Client: The target is a polyketide cyclase from Hymenobacteraceae: MPTLEDSILIQAPPEELFWLSQDYTKRLDWDKYLRAAYLKHGIHKAGKGVEAYCESQKGIGMTVRYVSFNPPQQVAMEMTKGPWVFKKFSGSWRFKEVANGQTRVFFRYNFQAKAGAIGHLLMNPFLKWLLMTDIKNRLRYFKEAAEQQ

The starting nanobody, numbered sequentially along its chain, is: EVQLLESGGGEVQPGGSLRLSCAASGFTVSESRMSWYRQAPGKQREWVSIIYRDGSTYYAESVKGRFTISRDNAKNTLYLQMSSLRAEDTAVYYCARRKNPPTPTTLVGTYRYWGQGTLVTVKP

The two are predicted to dock like this:
């Protein structure tokens, strides 16, 4: 099962970064990959079992549900509705303090394609490069929000 | 020259309230990310709260719902309103300014300026 992960070093405490990353009222201010992002069902605060909707600038939408919510170290969510090509899709944030006030932030995708031609696409180096570029860009956007704002 | 001066600490009974102040000079509080930290005897300094330039606030889980960070831009002063104080809140409290690095790759750490601290003691 393919796993894509990258990390970035951010000059802030991990608990601060955890709450910034999970604040949907600020998500569109920094995450230039998205054009829509909100918690569903009138819920205002992220937490285990909460659903969130995100939609890319290209109109690709995904609904996820938080399956773990462990401040300040880790949060994970799984796709409950999204692109038909995925049988499973999940994302996670991890926050590891490497020095006082300095945190390495990891973002990871895990996914399983539906049987058929999508498996060949996931082995394609261009597709892997494209998905890794998305992770790198989104981590950079998050770093800018945490360090510039 | 950047200077931060904390005040408002003291002794208080459990369940009591205090407001800490941090008078800033050499920069504009509203143009910086301002935070509170605390250090209990024998422990490492821990983050308590932050206010971002746009006014967004975040809190450590241990103080959420009991502490409120705020600022008064006219007085160039940062505040921490503490309520429902507990013995574990006993610490020296520091305000801190975090400044963006000049470039994203030039420095390993964030430039951070500290005050001298103000002692809060919650009696057992």
């Amino acid at each position: 099962m393919p796993t894509l992960e990258d990390s970035i070093l951010i000059q802030a405490p991990p608990e601060e970064l955890f709450w910034l990353s999970q604040d949907y009222t600020k998500r569109l201010d920094w995450d230039k990959y998205l054009r829509a992002a909100y918690l569903k069902h009138g819920i205002h605060k992220a937490g285990k079992g909460v659903e969130a909707y995100c939609e890319s600038q290209k109109g690709i939408g995904m609904t996820v549900r938080y399956v773990s919510f462990n401040p300040p170290q880790q949060v994970a969510m799984e796709m409950t509705k999204g692109p038909w090509v995925f049988k499973k899709f999940s994302g996670s944030w991890r926050f590891k303090e490497v020095a006082n006030g300095q945190t390495r932030v990891f973002f990871r995708y895990n996914f399983q394609a539906k049987a058929g031609a999508i498996g060949h696409l996931l082995m394609n180096p261009f597709l892997k490069w494209l998905l890794m570029t998305d992770i790198k860009n989104r981590l950079r956007y998050f770093k800018e929000a945490a360090e510039q704002q | 020259e950047v200077q931060l001066l904390e005040s408002g600490g003291g002794e208080v009974q459990p369940g009591g309230s205090l407001r800490l102040s941090c008078a800033a000079s050499g920069f504009t509080v509203s143009e910086s990310r301002m935070s509170w930290y605390r250090q209990a005897p024998g422990k490492q300094r821990e983050w308590v709260s932050i206010i971002y330039r746009d006014g967004s606030t975040y809190y450590a889980e241990s103080v959420k719902g009991r502490f409120t960070i705020s600022r008064d831009n006219a007085k160039n002063t940062l505040y921490l309103q503490m309520s429902s104080l507990r013995a574990e809140d006993t610490a020296v409290y520091y305000c801190a300014r975090r400044k963006n690095p000049p470039t994203p790759t030039t420095l390993v750490g964030t430039y951070r300026y500290w005050g001298q601290g103000t002692l809060v003691t919650v009696k057992p």

Consultant: All structures and binding outcomes here are computational estimates, not measurements.

Client: Do the nanobody substitutions Tyr59Val and Thr110Ser make a better, worse or equivalent binder?

Consultant: A worse one, by prediction. In the starting design, CDR2's Tyr59 grazes target Trp19 and CDR3's Thr110 rests against target Gln11. The variant has no reliable placement, and neither substitution can be singled out. The starting sequence remains the working design.

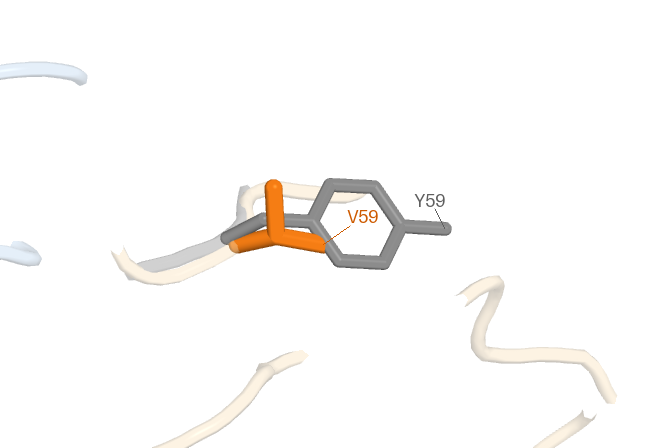
Tyr59Val is overlaid on the earlier pose, with no target residue near enough to draw; close-ups show old side chains gray, new ones orange and target residues blue. In every panel, a dashed line is a polar contact in that particular model; the text goes by what most predictions agree on, which may be fewer bonds.

Client: Compared with the working design, does Gly109His improve binding?

Consultant: Yes, predicted binding improves greatly, and it is carried forward. Neither residue at this CDR3 position holds a steady target contact, so contacts don't explain the gain. Replacing flexible glycine may restrict the loop's shape.

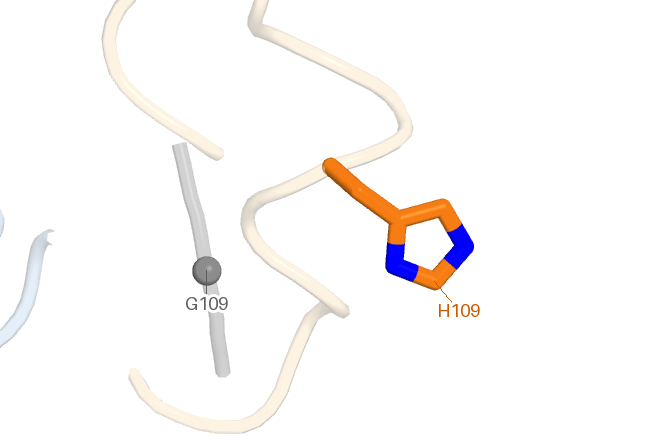
Gly109His is shown with the old binder overlaid on the new pose and no target residue within drawing range.

Client: Is Ser56Thr with Asn100Ser good or bad news for binding?

Consultant: Good news: predicted binding rises, and both join the working design. In CDR2, Thr56 packs against target Lys26 where serine made a hydrogen bond. In CDR3, Asn100 only brushes target Glu147 and Gln148, whereas the shorter serine packs against Gln148 and hydrogen-bonds to its backbone. Binder Tyr37 also meets target Pro13, and a bond to target Ala146's backbone passes from binder Arg33 to Arg98. Either substitution could be responsible.

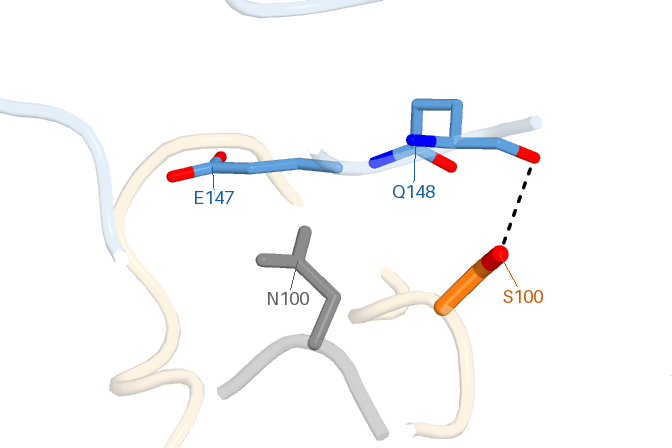
Asn100Ser is shown beside target Glu147 and Gln148.

Client: Should Tyr58Asp with Tyr59Phe keep, gain or lose binding?

Consultant: It is expected to lose a great deal. CDR2's Tyr58 lies against target Trp19, Leu20 and Asp23, hydrogen-bonding to the last, while Tyr59 skims target Glu15 and Trp19. The variant cannot be placed confidently. Trading a broad ring for a negative charge near Asp23 is a plausible cause, though not isolated.

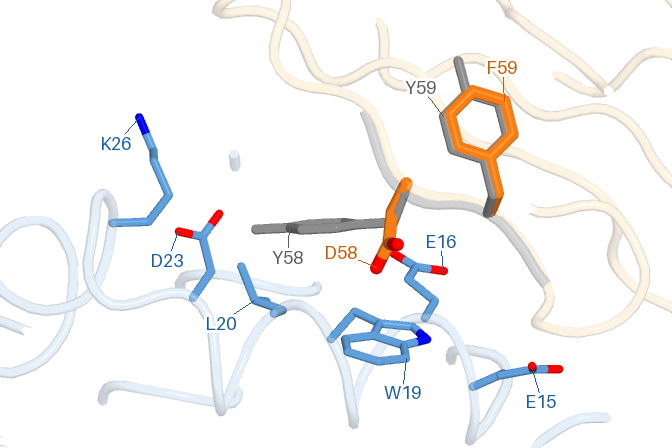
Tyr58Asp and Tyr59Phe are overlaid on the earlier pose near target Trp19, Leu20 and Asp23.

Client: How does Arg33Leu with Thr56Val rate: better, worse or equivalent?

Consultant: Far worse in the predictions, with no dependable pose. CDR1's Arg33 lies along target Glu147 and Gln149 and hydrogen-bonds to their backbones, which leucine's side chain cannot do. Valine keeps threonine's shape but removes a hydroxyl near target Lys26. Either loss may matter.

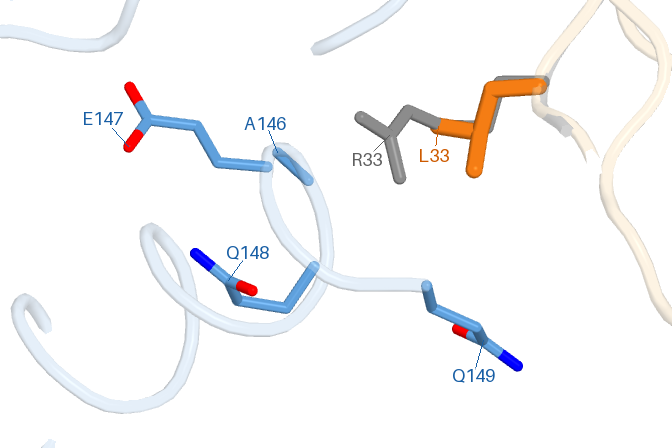
Arg33Leu is overlaid on the earlier pose beside target Ala146 through Gln149.

Client: Does Tyr52Leu with Pro101His improve on the working design?

Consultant: No, predicted binding declines sharply. CDR2's Tyr52 hydrogen-bonds to target Glu16 and touches Gln149; CDR3's Pro101 rests on target Glu147 and bonds through its backbone to Gln148. The new contacts are uncertain, but leucine lacks tyrosine's ring and hydroxyl, which may contribute.

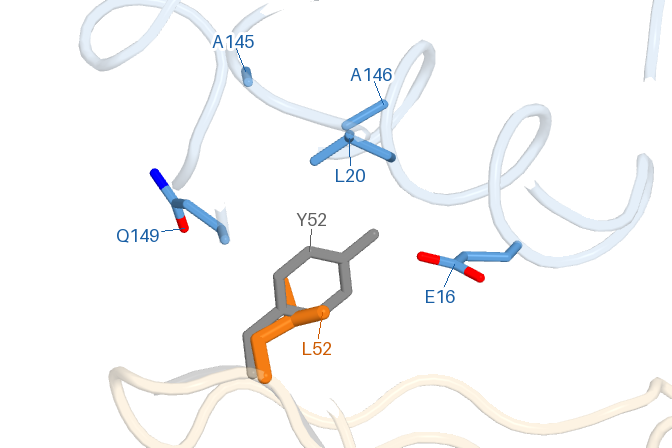
Tyr52Leu is shown with target Glu16, Leu20 and Gln149.

Client: What is the news for Arg53Lys with Tyr58Phe?

Consultant: Bad: modelled binding suffers heavily. Both CDR2 substitutions preserve packing, Lys53 against target Gln149 and Phe58 against target Trp19, Leu20 and Asp23. However, position 53 loses its hydrogen bond to target Gln148's backbone, and position 58 its bond to Asp23. Binder Tyr37 and Arg98 also let go of target Pro13 and Ala146, respectively. Packing alone seems insufficient here.

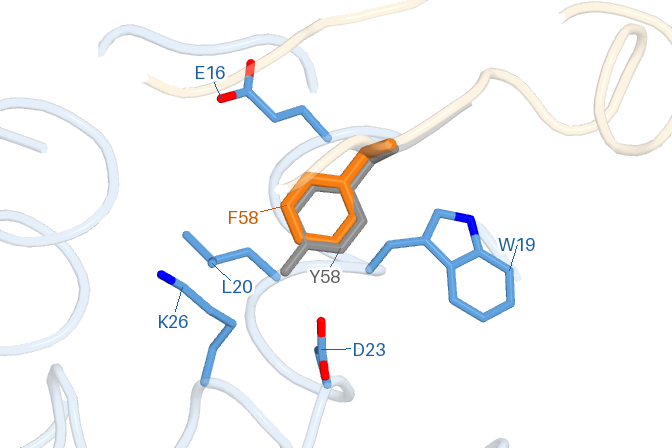
Tyr58Phe is shown against target Trp19, Leu20 and Asp23.

Client: Is Asp54Gln with Arg98Gln expected to keep, gain or lose binding?

Consultant: A large loss is expected. Two salt bridges disappear: CDR2's Asp54 to target Lys26, and CDR3's Arg98 to target Glu16. Gln54 has no steady partner, and Gln98 merely grazes target Gln11, leaving the bond with target Ala146 to binder Arg33. Binder Tyr52 and Glu61 also lose their bonds to target Glu16 and Glu15, suggesting wider disruption.

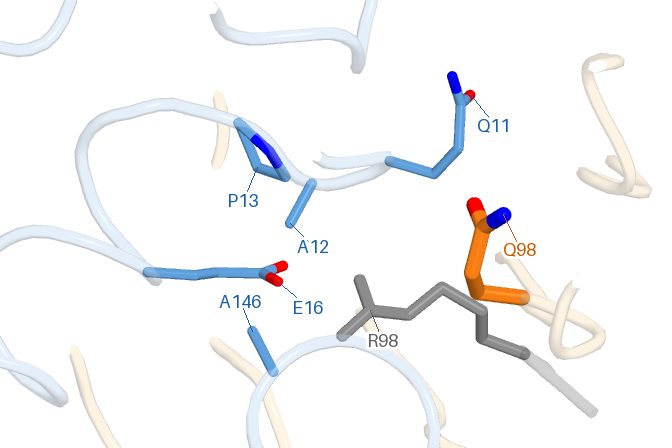
Arg98Gln is shown with target Gln11, Glu16 and Ala146.

Client: Is the Pro101Leu and Val108Leu variant better, worse or equivalent?

Consultant: About equivalent, by prediction, so the working design stands. In CDR3, Leu101 gives up proline's contacts with target Glu147 and Gln148, and Ser100 stops packing against Gln148. Position 108 shifts from target Gln11 to Gln148, possibly compensating.

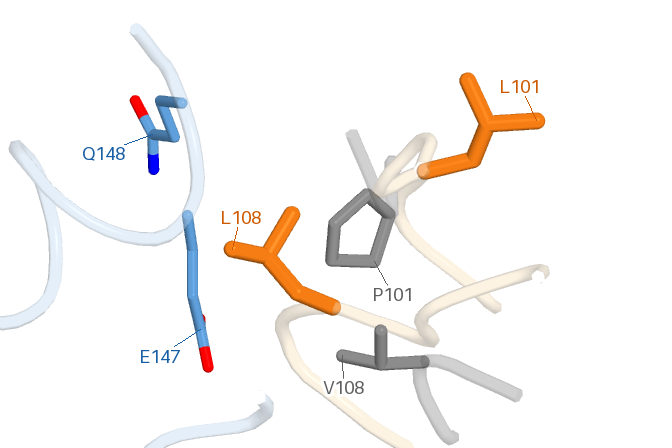
Val108Leu and Pro101Leu are shown near target Glu147 and Gln148, with the old binder overlaid on the new pose.

Client: Does binding improve with Asp54Lys and Tyr58Arg?

Consultant: No, computed binding falls steeply, and no convincing pose emerges. Lys54 reverses the charge that pairs with target Lys26, while Arg58 removes the ring covering target Trp19 and Leu20. Two new positive charges near Lys26 may be repelled.

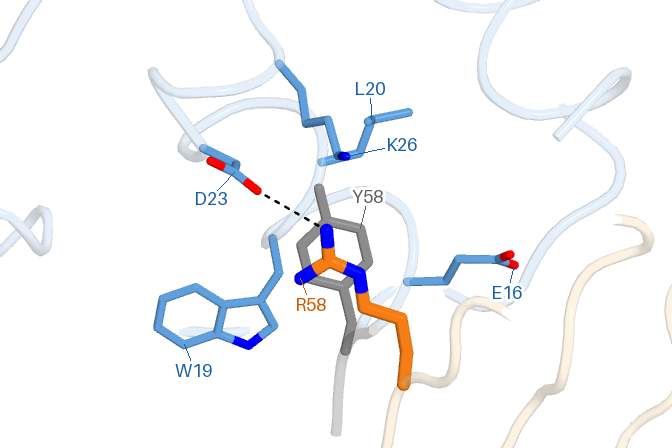
Tyr58Arg is shown with target Trp19, Leu20, Asp23 and Lys26.

Client: Is Ile50Thr with Ser100Pro good or bad news?

Consultant: Neutral news: predicted binding is about level, and neither is adopted. CDR2's Thr50 keeps isoleucine's packing against target Glu16 and adds a hydrogen bond. Pro100 still touches target Gln148 but loses serine's bond to its backbone, and binder Arg33 replaces Arg98 in bonding to target Ala146. The gains and losses may cancel.

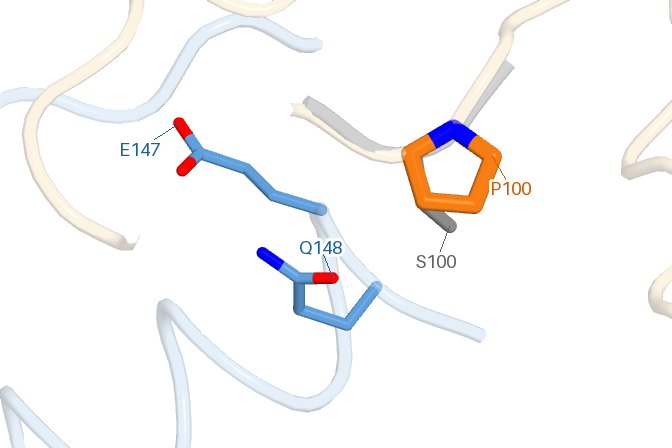
Ser100Pro is shown beside target Glu147 and Gln148.

Client: Should Tyr52His alone keep, gain or lose binding?

Consultant: It is predicted to lose heavily, with no trustworthy pose. Histidine is aromatic and can hydrogen-bond, but it may be too short to span target Glu16 and Gln149 as tyrosine does. That also fits the earlier variant containing Leu52.

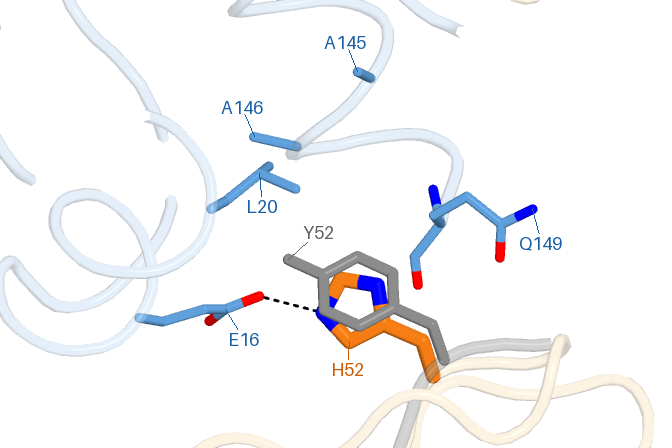
Tyr52His is shown with target Glu16, Leu20 and Gln149.

Client: Asp54Ser with Pro101Leu: better, worse or equivalent?

Consultant: Roughly equivalent in the predictions, and neither is kept. The salt bridge to target Lys26 goes, as do proline's contacts and Ser100's packing, so these appear dispensable. Removing Asp54 may also ease repulsion from target Asp29. This points toward Arg98Gln and Tyr58Arg in the earlier pairs, although serine could simply suit position 54 better than glutamine or lysine.

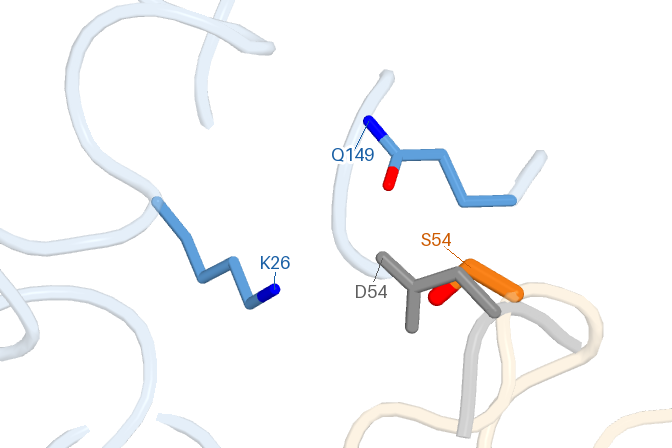
Asp54Ser is shown with target Lys26 and Gln149.

Client: Does Ile50Leu with Pro101Leu bind better than the working design?

Consultant: No, predicted binding is far lower, and the pose is unresolved. Pro101Leu is tolerated in two other variants, so suspicion falls on Leu50. It branches farther from the backbone than isoleucine and may fit poorly against target Glu16.

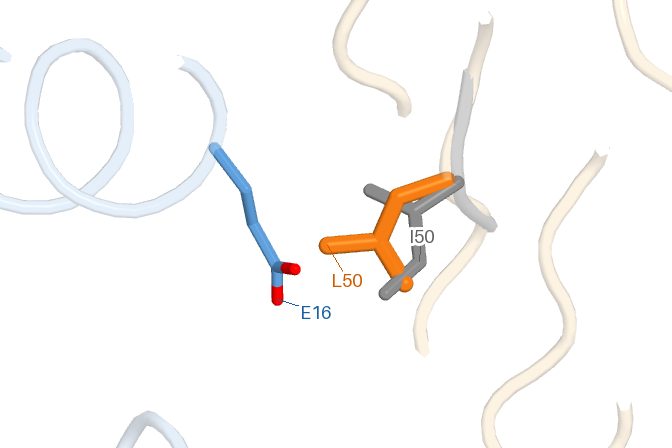
Ile50Leu is overlaid on the earlier pose beside target Glu16.

Client: What is the news for Arg33Glu with Arg53His?

Consultant: Bad: binding is predicted to suffer greatly. The two arginines hydrogen-bond to the backbone of the target's last three residues, Glu147 through Gln149. The variant has no reliable placement, but glutamate cannot donate those bonds and may repel Glu147, while histidine has less reach.

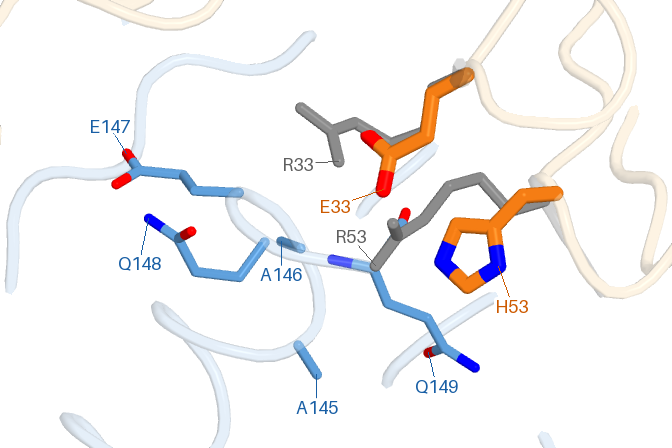
Arg33Glu and Arg53His are overlaid on the earlier pose near target Ala145 through Gln149.

Client: Is Ile50Asn likely to keep, gain or lose binding?

Consultant: A large loss is predicted. Isoleucine sits against target Glu16, while the asparagine variant has no settled pose. Polarity alone seems an unlikely cause, since the threonine variant is tolerated. Isoleucine and threonine both branch at the beta carbon, unlike leucine and asparagine, suggesting that shape matters.

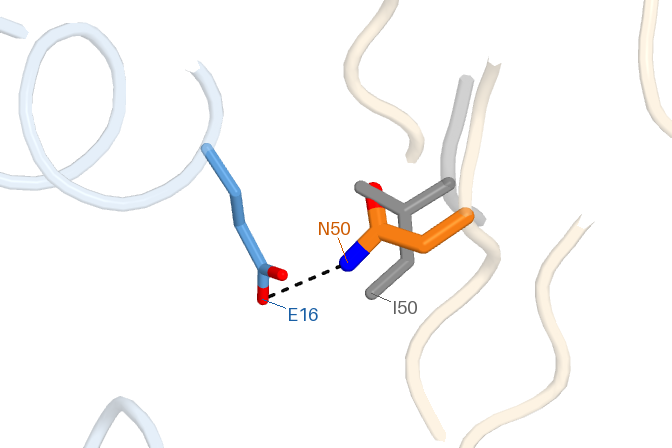
Ile50Asn is shown beside target Glu16.

Client: Do Leu107Ile and His109Glu make a better, worse or equivalent binder?

Consultant: A better one, by prediction, and both enter the working design. In CDR3, Ile107 lightly touches target Leu9, where leucine has no steady contact. Position 109 still has no steady partner. These contacts explain little; either substitution might act through loop shape.

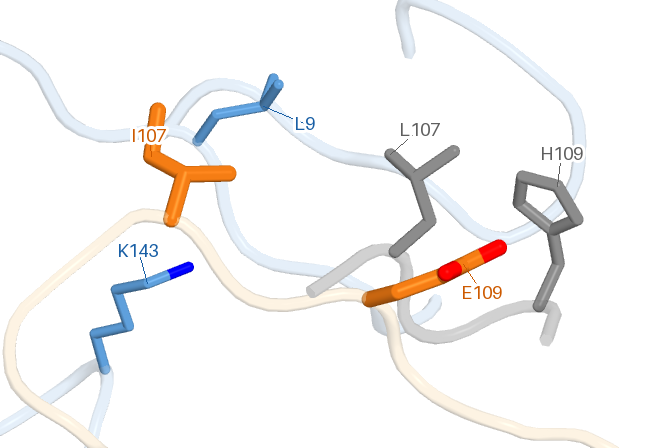
His109Glu and Leu107Ile are shown with target Leu9 and Lys143, with the old binder overlaid on the new pose.

Client: Does Thr110Val improve on that working design?

Consultant: No, predicted binding is on a par, so threonine stays. Neither residue at this CDR3 position now engages the target consistently, which may be why exchanging a hydroxyl for a methyl matters little.

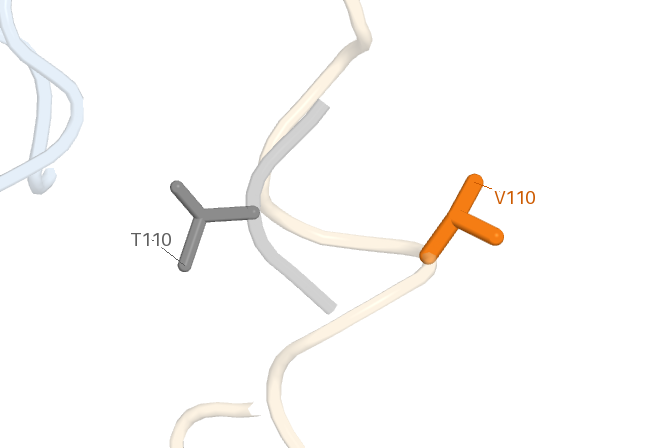
Thr110Val is shown with the old binder overlaid on the new pose and no target residue close enough to draw.

Client: Which design is best overall?

Consultant: The one carrying Ser56Thr, Asn100Ser, Leu107Ile and Gly109Glu, which has a confidently modelled interface and far better predicted binding than the start: EVQLLESGGGEVQPGGSLRLSCAASGFTVSESRMSWYRQAPGKQREWVSIIYRDGTTYYAESVKGRFTISRDNAKNTLYLQMSSLRAEDTAVYYCARRKSPPTPTTIVETYRYWGQGTLVTVKP

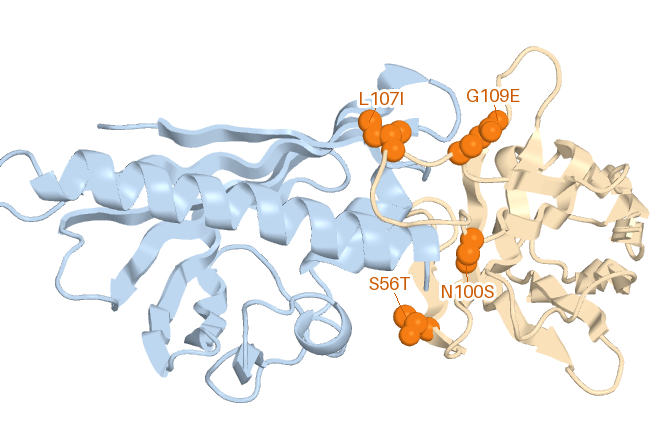
The final complex shows the target pale blue, the binder pale orange and the side chains that differ from the start as orange spheres.

Client: What does this target want from a binder?

Consultant: The predictions favor tyrosines that both pack and hydrogen-bond: Tyr52 at target Glu16 and Gln149, and Tyr58 across target Trp19, Leu20 and Asp23. Around Glu16, they favor a beta-branched residue at binder position 50 and a salt bridge from Arg98, with framework Trp47 packing alongside. The backbone at the target's C-terminal end appears to suit long hydrogen-bond donors, binder Arg33 and Arg53, although the evidence for all three arginines comes from paired substitutions.

Binder positions 54, 100, 101, 108 and 110 tolerate some change. The predictions also favor Thr56 with Ser100, and replacing Gly109 despite its lack of contacts, best with Glu109 alongside Ile107. They argue against leucine or asparagine at 50, shortening those arginines, or stripping either key tyrosine of its ring or hydroxyl.